# Mutating a minibinder against a SpoIIAA-like protein

The target was a SpoIIAA-like protein from Flavobacteriaceae.

Target sequence: MKSTPLATLDIDFATVKIYEHYVISQIKEGIVFEKKHLAKFHEIFETYYTGKPFVSIADRKNDYTIKPNMYMEQKFPSLVGIGVICYSEASYNISLFEQKFFKGNFSAFYSLKECISWAESIITKDNSKQ

Starting binder sequence: SDAEEAAEAKARTKRLRKKLLRTMRKAIAILAKIESEDEQEEVSMKMREKNFEIQVEILAARKVERDALARL

Predicted starting complex, target first:
């Protein structure tokens, strides 16, 4: 298992760690996530993952929230799954609610290890479908 | 005092997190009874808006706590 990212980006609202088939983003405390933040993430995804299936992992260590209409805009051509790492029961239950209504691979975890393992399984299944 | 303000903000955060959990559990139960896709989508959006409002209050309470602790 690789523990070192290919790149680490420290942007004004988040720290983003790039791996071969998954990206881990940690948004800063107090951010209200909206279209401008998603646009920046899409720019990063375009740079590193164009034509390359990947999973986006949201590390929710800090308290932030997402404007409700952003859930419908979480699409990117090579994005094959969204994983969420939660640090409170409230955060975990919000993620389960989101999972019920997300059309695609979306799952919540209490640990980085479980989330990465899941991401790798998603990538393995996607590669076998070619 | 700054210490009292921080403690009150921490207590408010705890109460708001409990409210969020109750709201989420109620939302899931309500949505499980809805058969129409259009009605389910409408109710889901309303519930996401309510959850967002509670989360914004949590962010505000967390900021009050941080600012008060920084002043100590």
């Amino acid at each position: 298992m690789k523990s070192t990212p290919l790149a680490t980006l420290d942007i004004d609202f988040a720290t983003v760690k790039i791996y071969e088939h998954y990206v881990i983003s940690q948004i800063k405390e107090g951010i209200v996530f909206e279209k401008k933040h998603l646009a920046k993430f899409h720019e990063i995804f375009e740079t590193y993952y164009t034509g390359k299936p990947f999973v986006s992992i949201a590390d929710r260590k800090n308290d932030y929230t997402i404007k409700p209409n952003m859930y419908m805009e979480q699409k990117f051509p090579s994005l094959v799954g969204i994983g969420v790492i939660c640090y409170s029961e409230a955060s975990y239950n919000i993620s389960l609610f989101e999972q019920k209504f997300f059309k695609g691979n979306f799952s919540a975890f209490y640990s980085l290890k479980e989330c990465i393992s899941w991401a790798e399984s998603i990538i393995t299944k996607d590669n076998s479908k070619q | 005092s700054d210490a009292e303000e921080a403690a009150e903000a921490k207590a408010r955060t705890k109460r708001l997190r409990k409210k969020l959990l109750r709201t989420m559990r109620k939302a899931i139960a309500i949505l499980a009874k809805i058969e129409s896709e259009d009605e389910q989508e409408e109710v889901s959006m309303k519930m996401r808006e309510k959850n967002f409002e509670i989360q914004v209050e949590i962010l505000a309470a967390r900021k009050v706590e941080r600012d008060a602790l920084a002043r100590l």

Every structure and every effect on binding described here was predicted by computer, not measured.

## Q55Y

The Q55Y mutant greatly underperformed the starting design in silico. On the binder's second helix, Q55 had hydrogen-bonded to target T65 and rested against both T65 and I94. With tyrosine there, no reliable binding pose emerged, perhaps because a rigid ring could not fit where the slender amide had. The starting design remained the template, the best design so far and the basis for the next mutant.

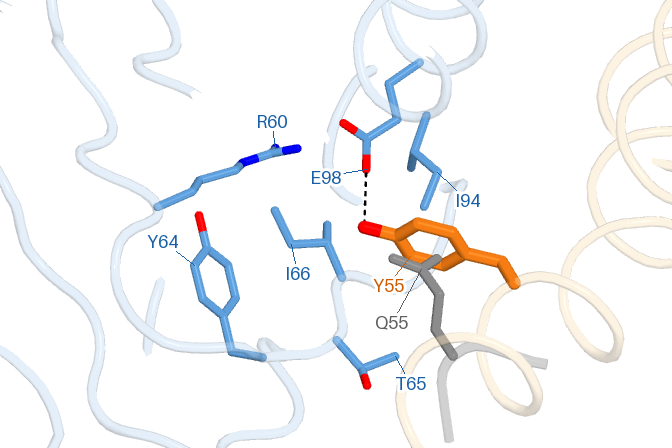
Q55Y with target residues including T65 and I94, showing the old side chain in gray, the new one in orange and the target's residues in blue. Each close-up shows one of several predicted models, with close polar atoms joined by dashes; the text counts only contacts that most of the models share.

## E49L

With E49L, predicted affinity fell sharply. The binder's glutamate, on helix 2, had lain against P68 in a target loop. Leucine might seem a natural partner for proline, yet this mutant could not be placed with confidence. The position may prefer a polar side chain, though the contact alone did not explain why.

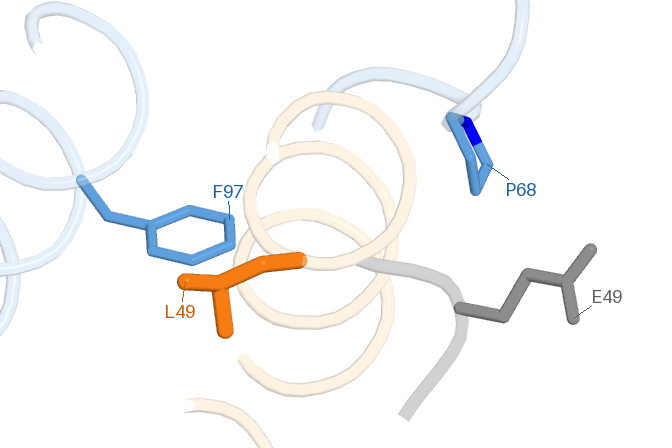
E49L, overlaid on the earlier design's pose, beside target P68 and F97.

## F52S

F52S sent predicted affinity steeply down. The phenylalanine had reached from binder helix 2 across target loop residues V32, T65, I66, K67 and P68. The serine mutant had no dependable pose, probably because such a small polar group left that broad surface uncovered.

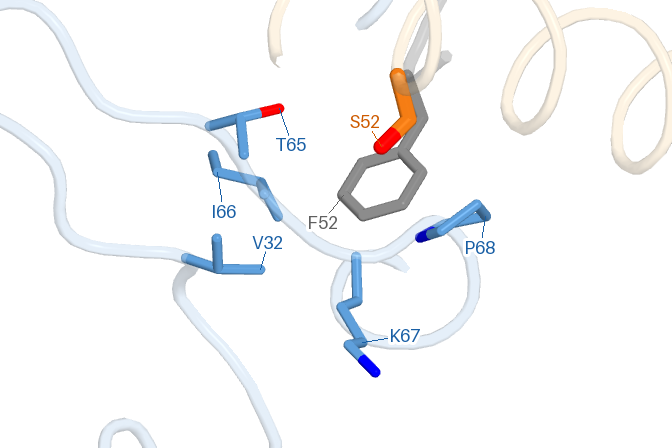
F52S with target V32 and the stretch from T65 to P68.

## R17Y

R17Y, on binder helix 1, left predicted affinity about level. The arginine's salt bridge to target D63 gave way to tyrosine packing against target A90. Elsewhere, binder R25 lost its salt bridge to target E89, while binder R62 and R66 added packing against target D63 and E29, respectively. Gains and losses may have cancelled, and the template kept its arginine.

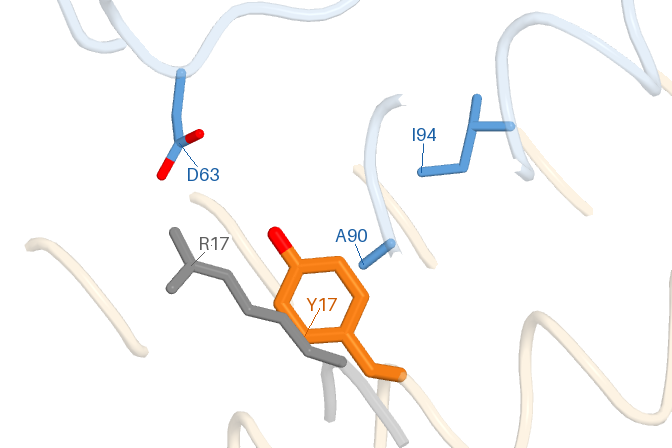
R17Y near target D63, A90 and I94.

## R66Y

The R66Y mutant underperformed in silico. Near the end of binder helix 2, R66 had formed a salt bridge with E29 in a target loop. Tyrosine carries no positive charge to pair with that glutamate, which may be why the mutant's pose became uncertain.

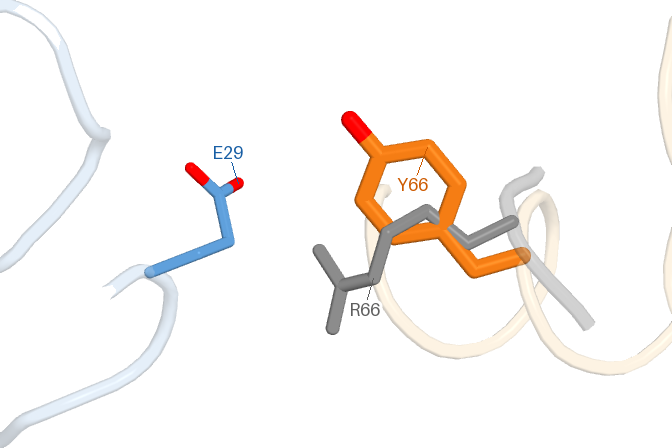
R66Y alongside target E29.

## E41I and V56L

Together, E41I and V56L raised predicted affinity by a wide margin. Both sat on binder helix 2. E41 had made no lasting contact, whereas I41 grazed target F101. V56 had brushed target T65, and L56 also just reached target V32. Binder L20, M45 and R48 gained contacts with target A90, P68 and E98, respectively.

Extra hydrocarbon near nonpolar target side chains plausibly helped, but the direct contacts were light, and neither mutation was tested alone. The double mutant became the template.

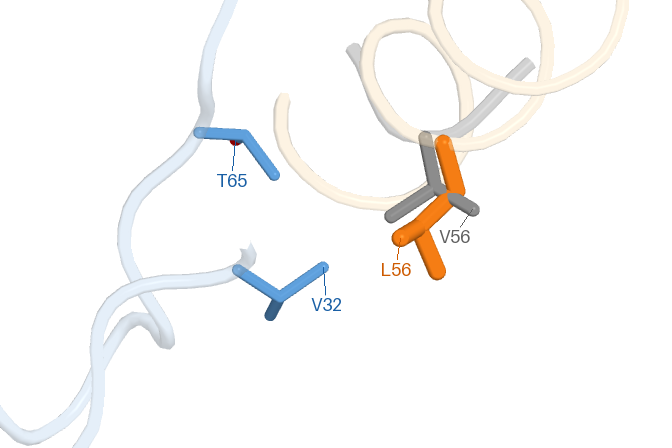
V56L with target V32 and T65.

## I28V

I28V outperformed the new template in silico. On binder helix 1, isoleucine had only skimmed target N93, F97 and K100, while valine settled against N93, L96 and F97. Binder Q40 gained a hydrogen bond to target K100, and binder I41 now packed against target F101, although some other contacts disappeared. Removing one carbon may have let the helices nest more comfortably. The mutation was carried forward.

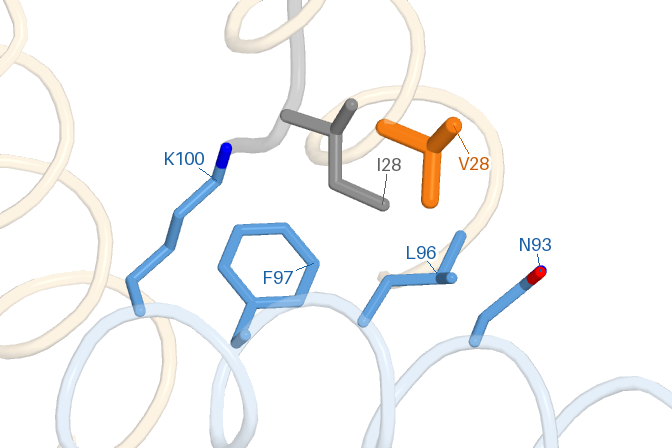
I28V facing target N93, L96, F97 and K100.

## F52D

Predicted affinity fell heavily with F52D. The binder's ring had still covered target V32 and T65 through P68, and aspartate gave no trustworthy pose. As with serine, losing a large nonpolar surface was the likely cause, and burying a charge could have added to the cost.

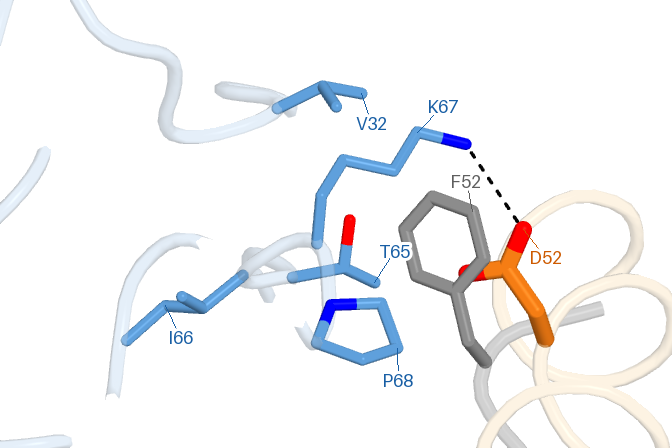
F52D beside target V32, T65, I66, K67 and P68.

## S44Y and E49H

The mutant combining S44Y and E49H, both on binder helix 2, underperformed badly in silico. S44 had fitted against target F97, K100 and F101. Tyrosine instead met target I94, E98 and F101, with a hydrogen bond to E98, while H49 kept the contact with target P68.

The binder shifted, and its L20 and L21 both lost hold of target A90. The bulky tyrosine may have levered it out of place, but the histidine's share could not be separated.

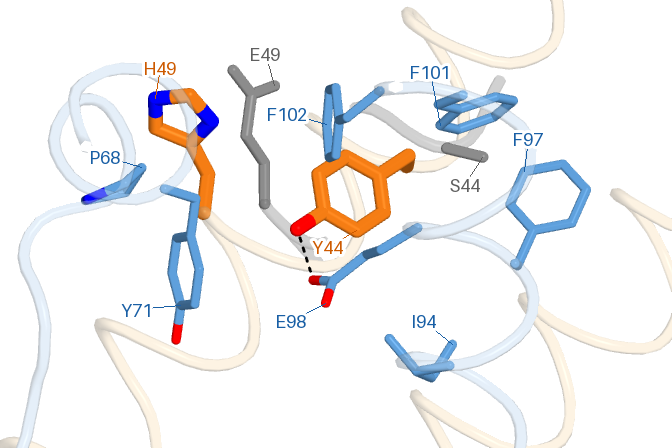
S44Y and E49H among target residues including P68, I94, F97, E98 and F101.

## V28Y

V28Y lowered predicted affinity. Tyrosine kept the valine's contacts with target N93 and F97 and hydrogen-bonded to their backbone, but no longer reached target L96. Binder L21 also parted from target A90, and binder S44 from target K100. With valine ahead of both isoleucine and tyrosine, a compact fit seemed to matter more here than added hydrogen bonds.

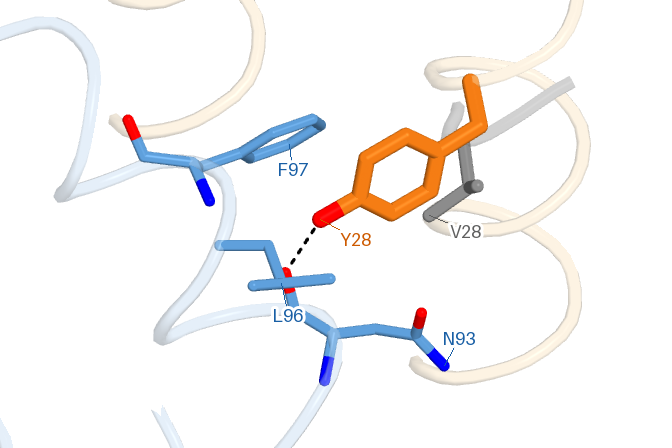
V28Y with target N93, L96 and F97.

## R17L

R17L brought a large drop in predicted affinity. Like tyrosine, leucine exchanged the salt bridge to target D63 for contact with target A90. This time the binder moved, and its L21 came away from target E89 and A90. Since tyrosine had been tolerated on an earlier template, the missing charge was probably not the whole story. A long side chain with a polar tip may be what suited this position.

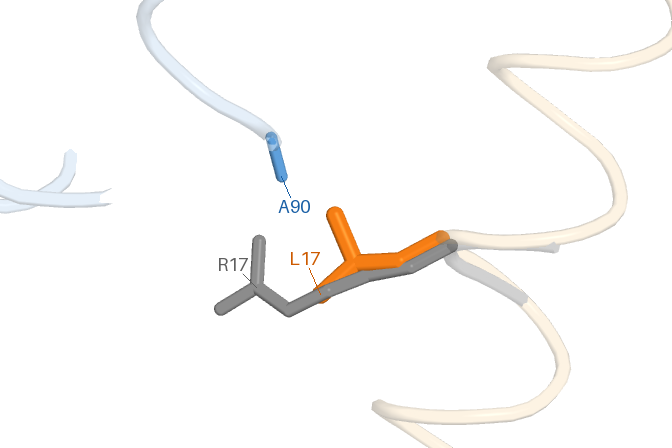
R17L near target A90, with the previous binder superimposed on the new pose.

## M24A

Predicted affinity rose with M24A. The methionine on binder helix 1 had pressed against target N93, I94 and F97, whereas alanine made only glancing contact with these and A90. Binder Q40 gained packing against target K100. Methionine may have been crowding the target helix, so that less contact meant a better fit. A24 joined the template.

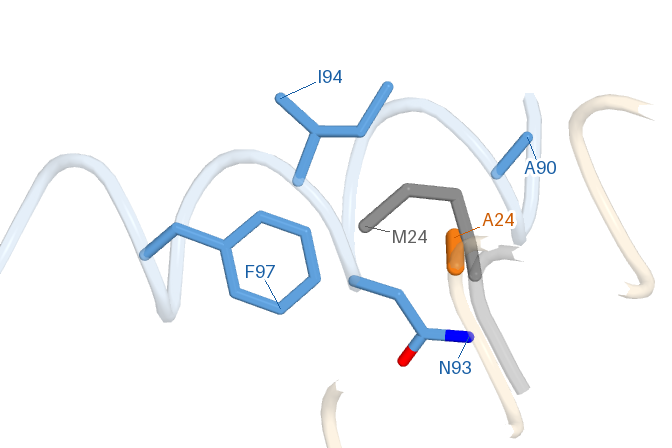
M24A opposite target A90, N93, I94 and F97.

## E49Q

The E49Q mutant roughly matched the template in silico and was not kept. Glutamine made fainter contact with target P68 than glutamate had. Set beside the leucine result, this suggested that polarity or shape mattered more at binder position 49 than negative charge.

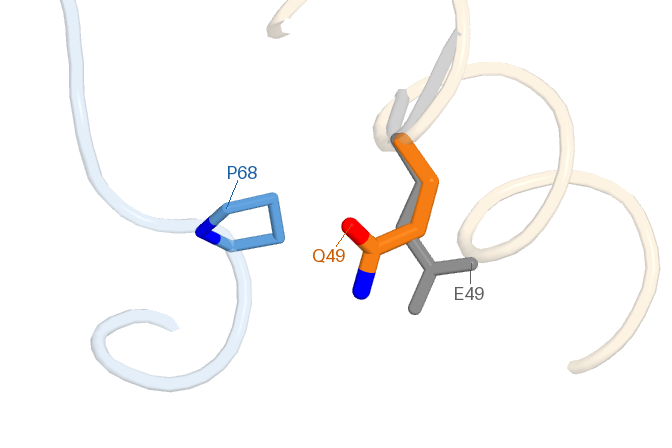
E49Q next to target P68.

## L31F

With L31F, the binder underperformed in silico. Its leucine, on helix 1, had only just reached target F97, while phenylalanine packed against both F97 and K100. On helix 2, however, I41 lost target F101, M45 lost target P68, and R48 lost a hydrogen bond to target T65. The larger ring apparently made its contacts at the neighboring helix's expense.

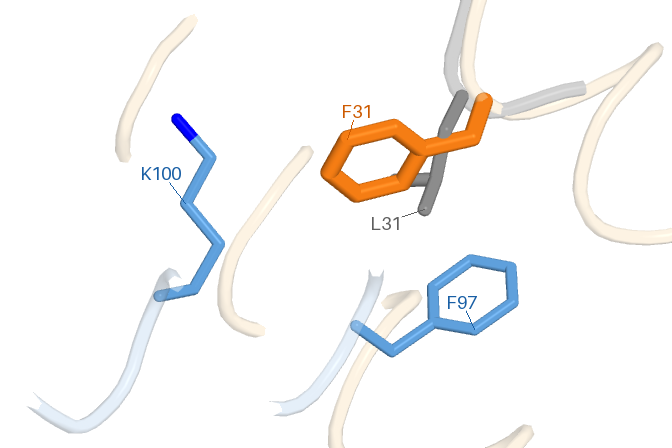
L31F with target F97 and K100.

## A27G

A27G outperformed the template in silico and was carried forward. Alanine on binder helix 1 had leaned on target F97, which glycine scarcely met, and binder R48 gained contact with target F101. Glycine usually costs helix stability, but making room for the target's ring may have outweighed that here.

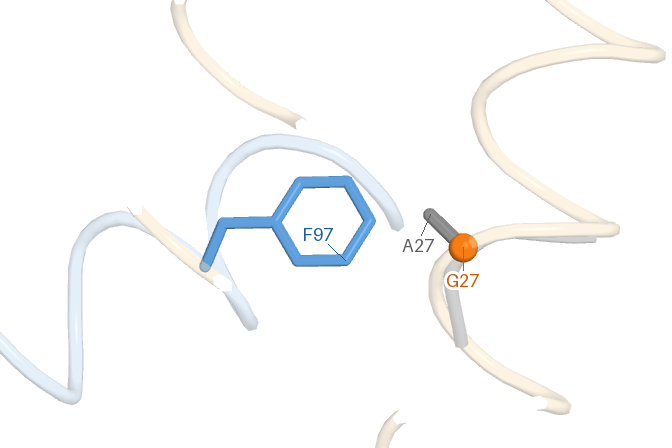
A27G facing target F97.

## N51Y

Predicted affinity fell with N51Y, on binder helix 2. Tyrosine retained the asparagine's contact with target I94, added packing against target A90, and hydrogen-bonded to the backbone of A90 and S91. Meanwhile, binder R48 gave up its hydrogen bond to target T65 and its contact with F101, forming a salt bridge with target E98 instead. Binder L20 also lost target I94. The rearrangement may have cost more than the new bonds returned, and the template kept N51.

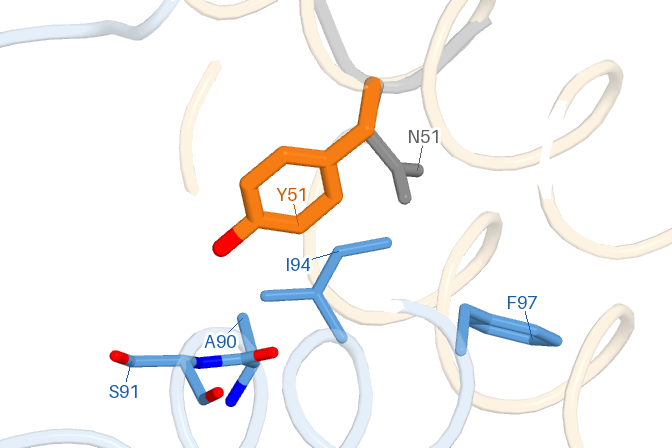
N51Y among target A90, S91, I94 and F97.

## The final design

The best design carried M24A, A27G, I28V, E41I and V56L. It far outperformed the starting binder in silico, and its interface was modelled with confidence.

Final binder sequence: SDAEEAAEAKARTKRLRKKLLRTARKGVAILAKIESEDEQIEVSMKMREKNFEIQLEILAARKVERDALARL

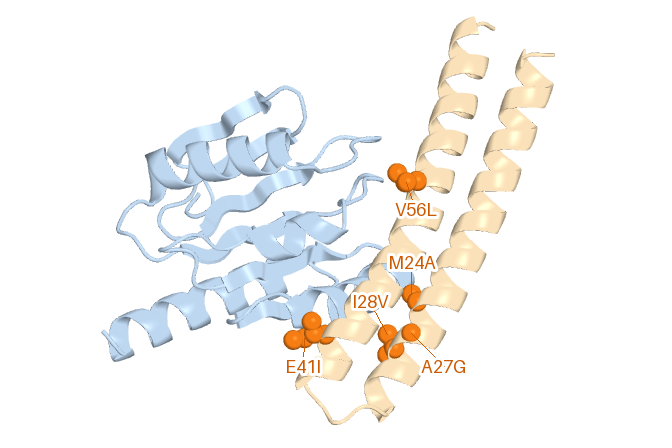
The whole final complex, with the target in pale blue, the binder in pale orange and the side chains that differ from the start as orange spheres.

## What this target wants from a binder

Along the target's loops, the predictions favored a large nonpolar anchor with polar neighbors. Binder F52 covered target V32 and T65 through P68, binder Q55 hydrogen-bonded to target T65, and binder position 49 accepted glutamate or glutamine. Binder R48 linked target T65, I66 and Y71 through hydrogen bonds, though it was never mutated. Hydrophobic I41 and L56 on the binder, favored as a pair, met target F101 and V32.

The target's acidic residues were matched by binder arginines: R17 with D63, R66 with E29, and the untested R62 and R25 with E29, D63 and E89 between them. Tyrosine could stand in at position 17, but not at 66. Facing the target helix around N93 and F97, the predictions preferred small binder residues: alanine at 24, glycine at 27 and valine at 28.

The predictions argued against small polar or acidic residues at binder position 52, leucine at 17 or 49, and aromatic rings at 28, 31, 51 or 55. Several of those rings made new contacts while established ones vanished elsewhere, so the modelled preference was to cover the loops, pair the charges and leave the target helix room.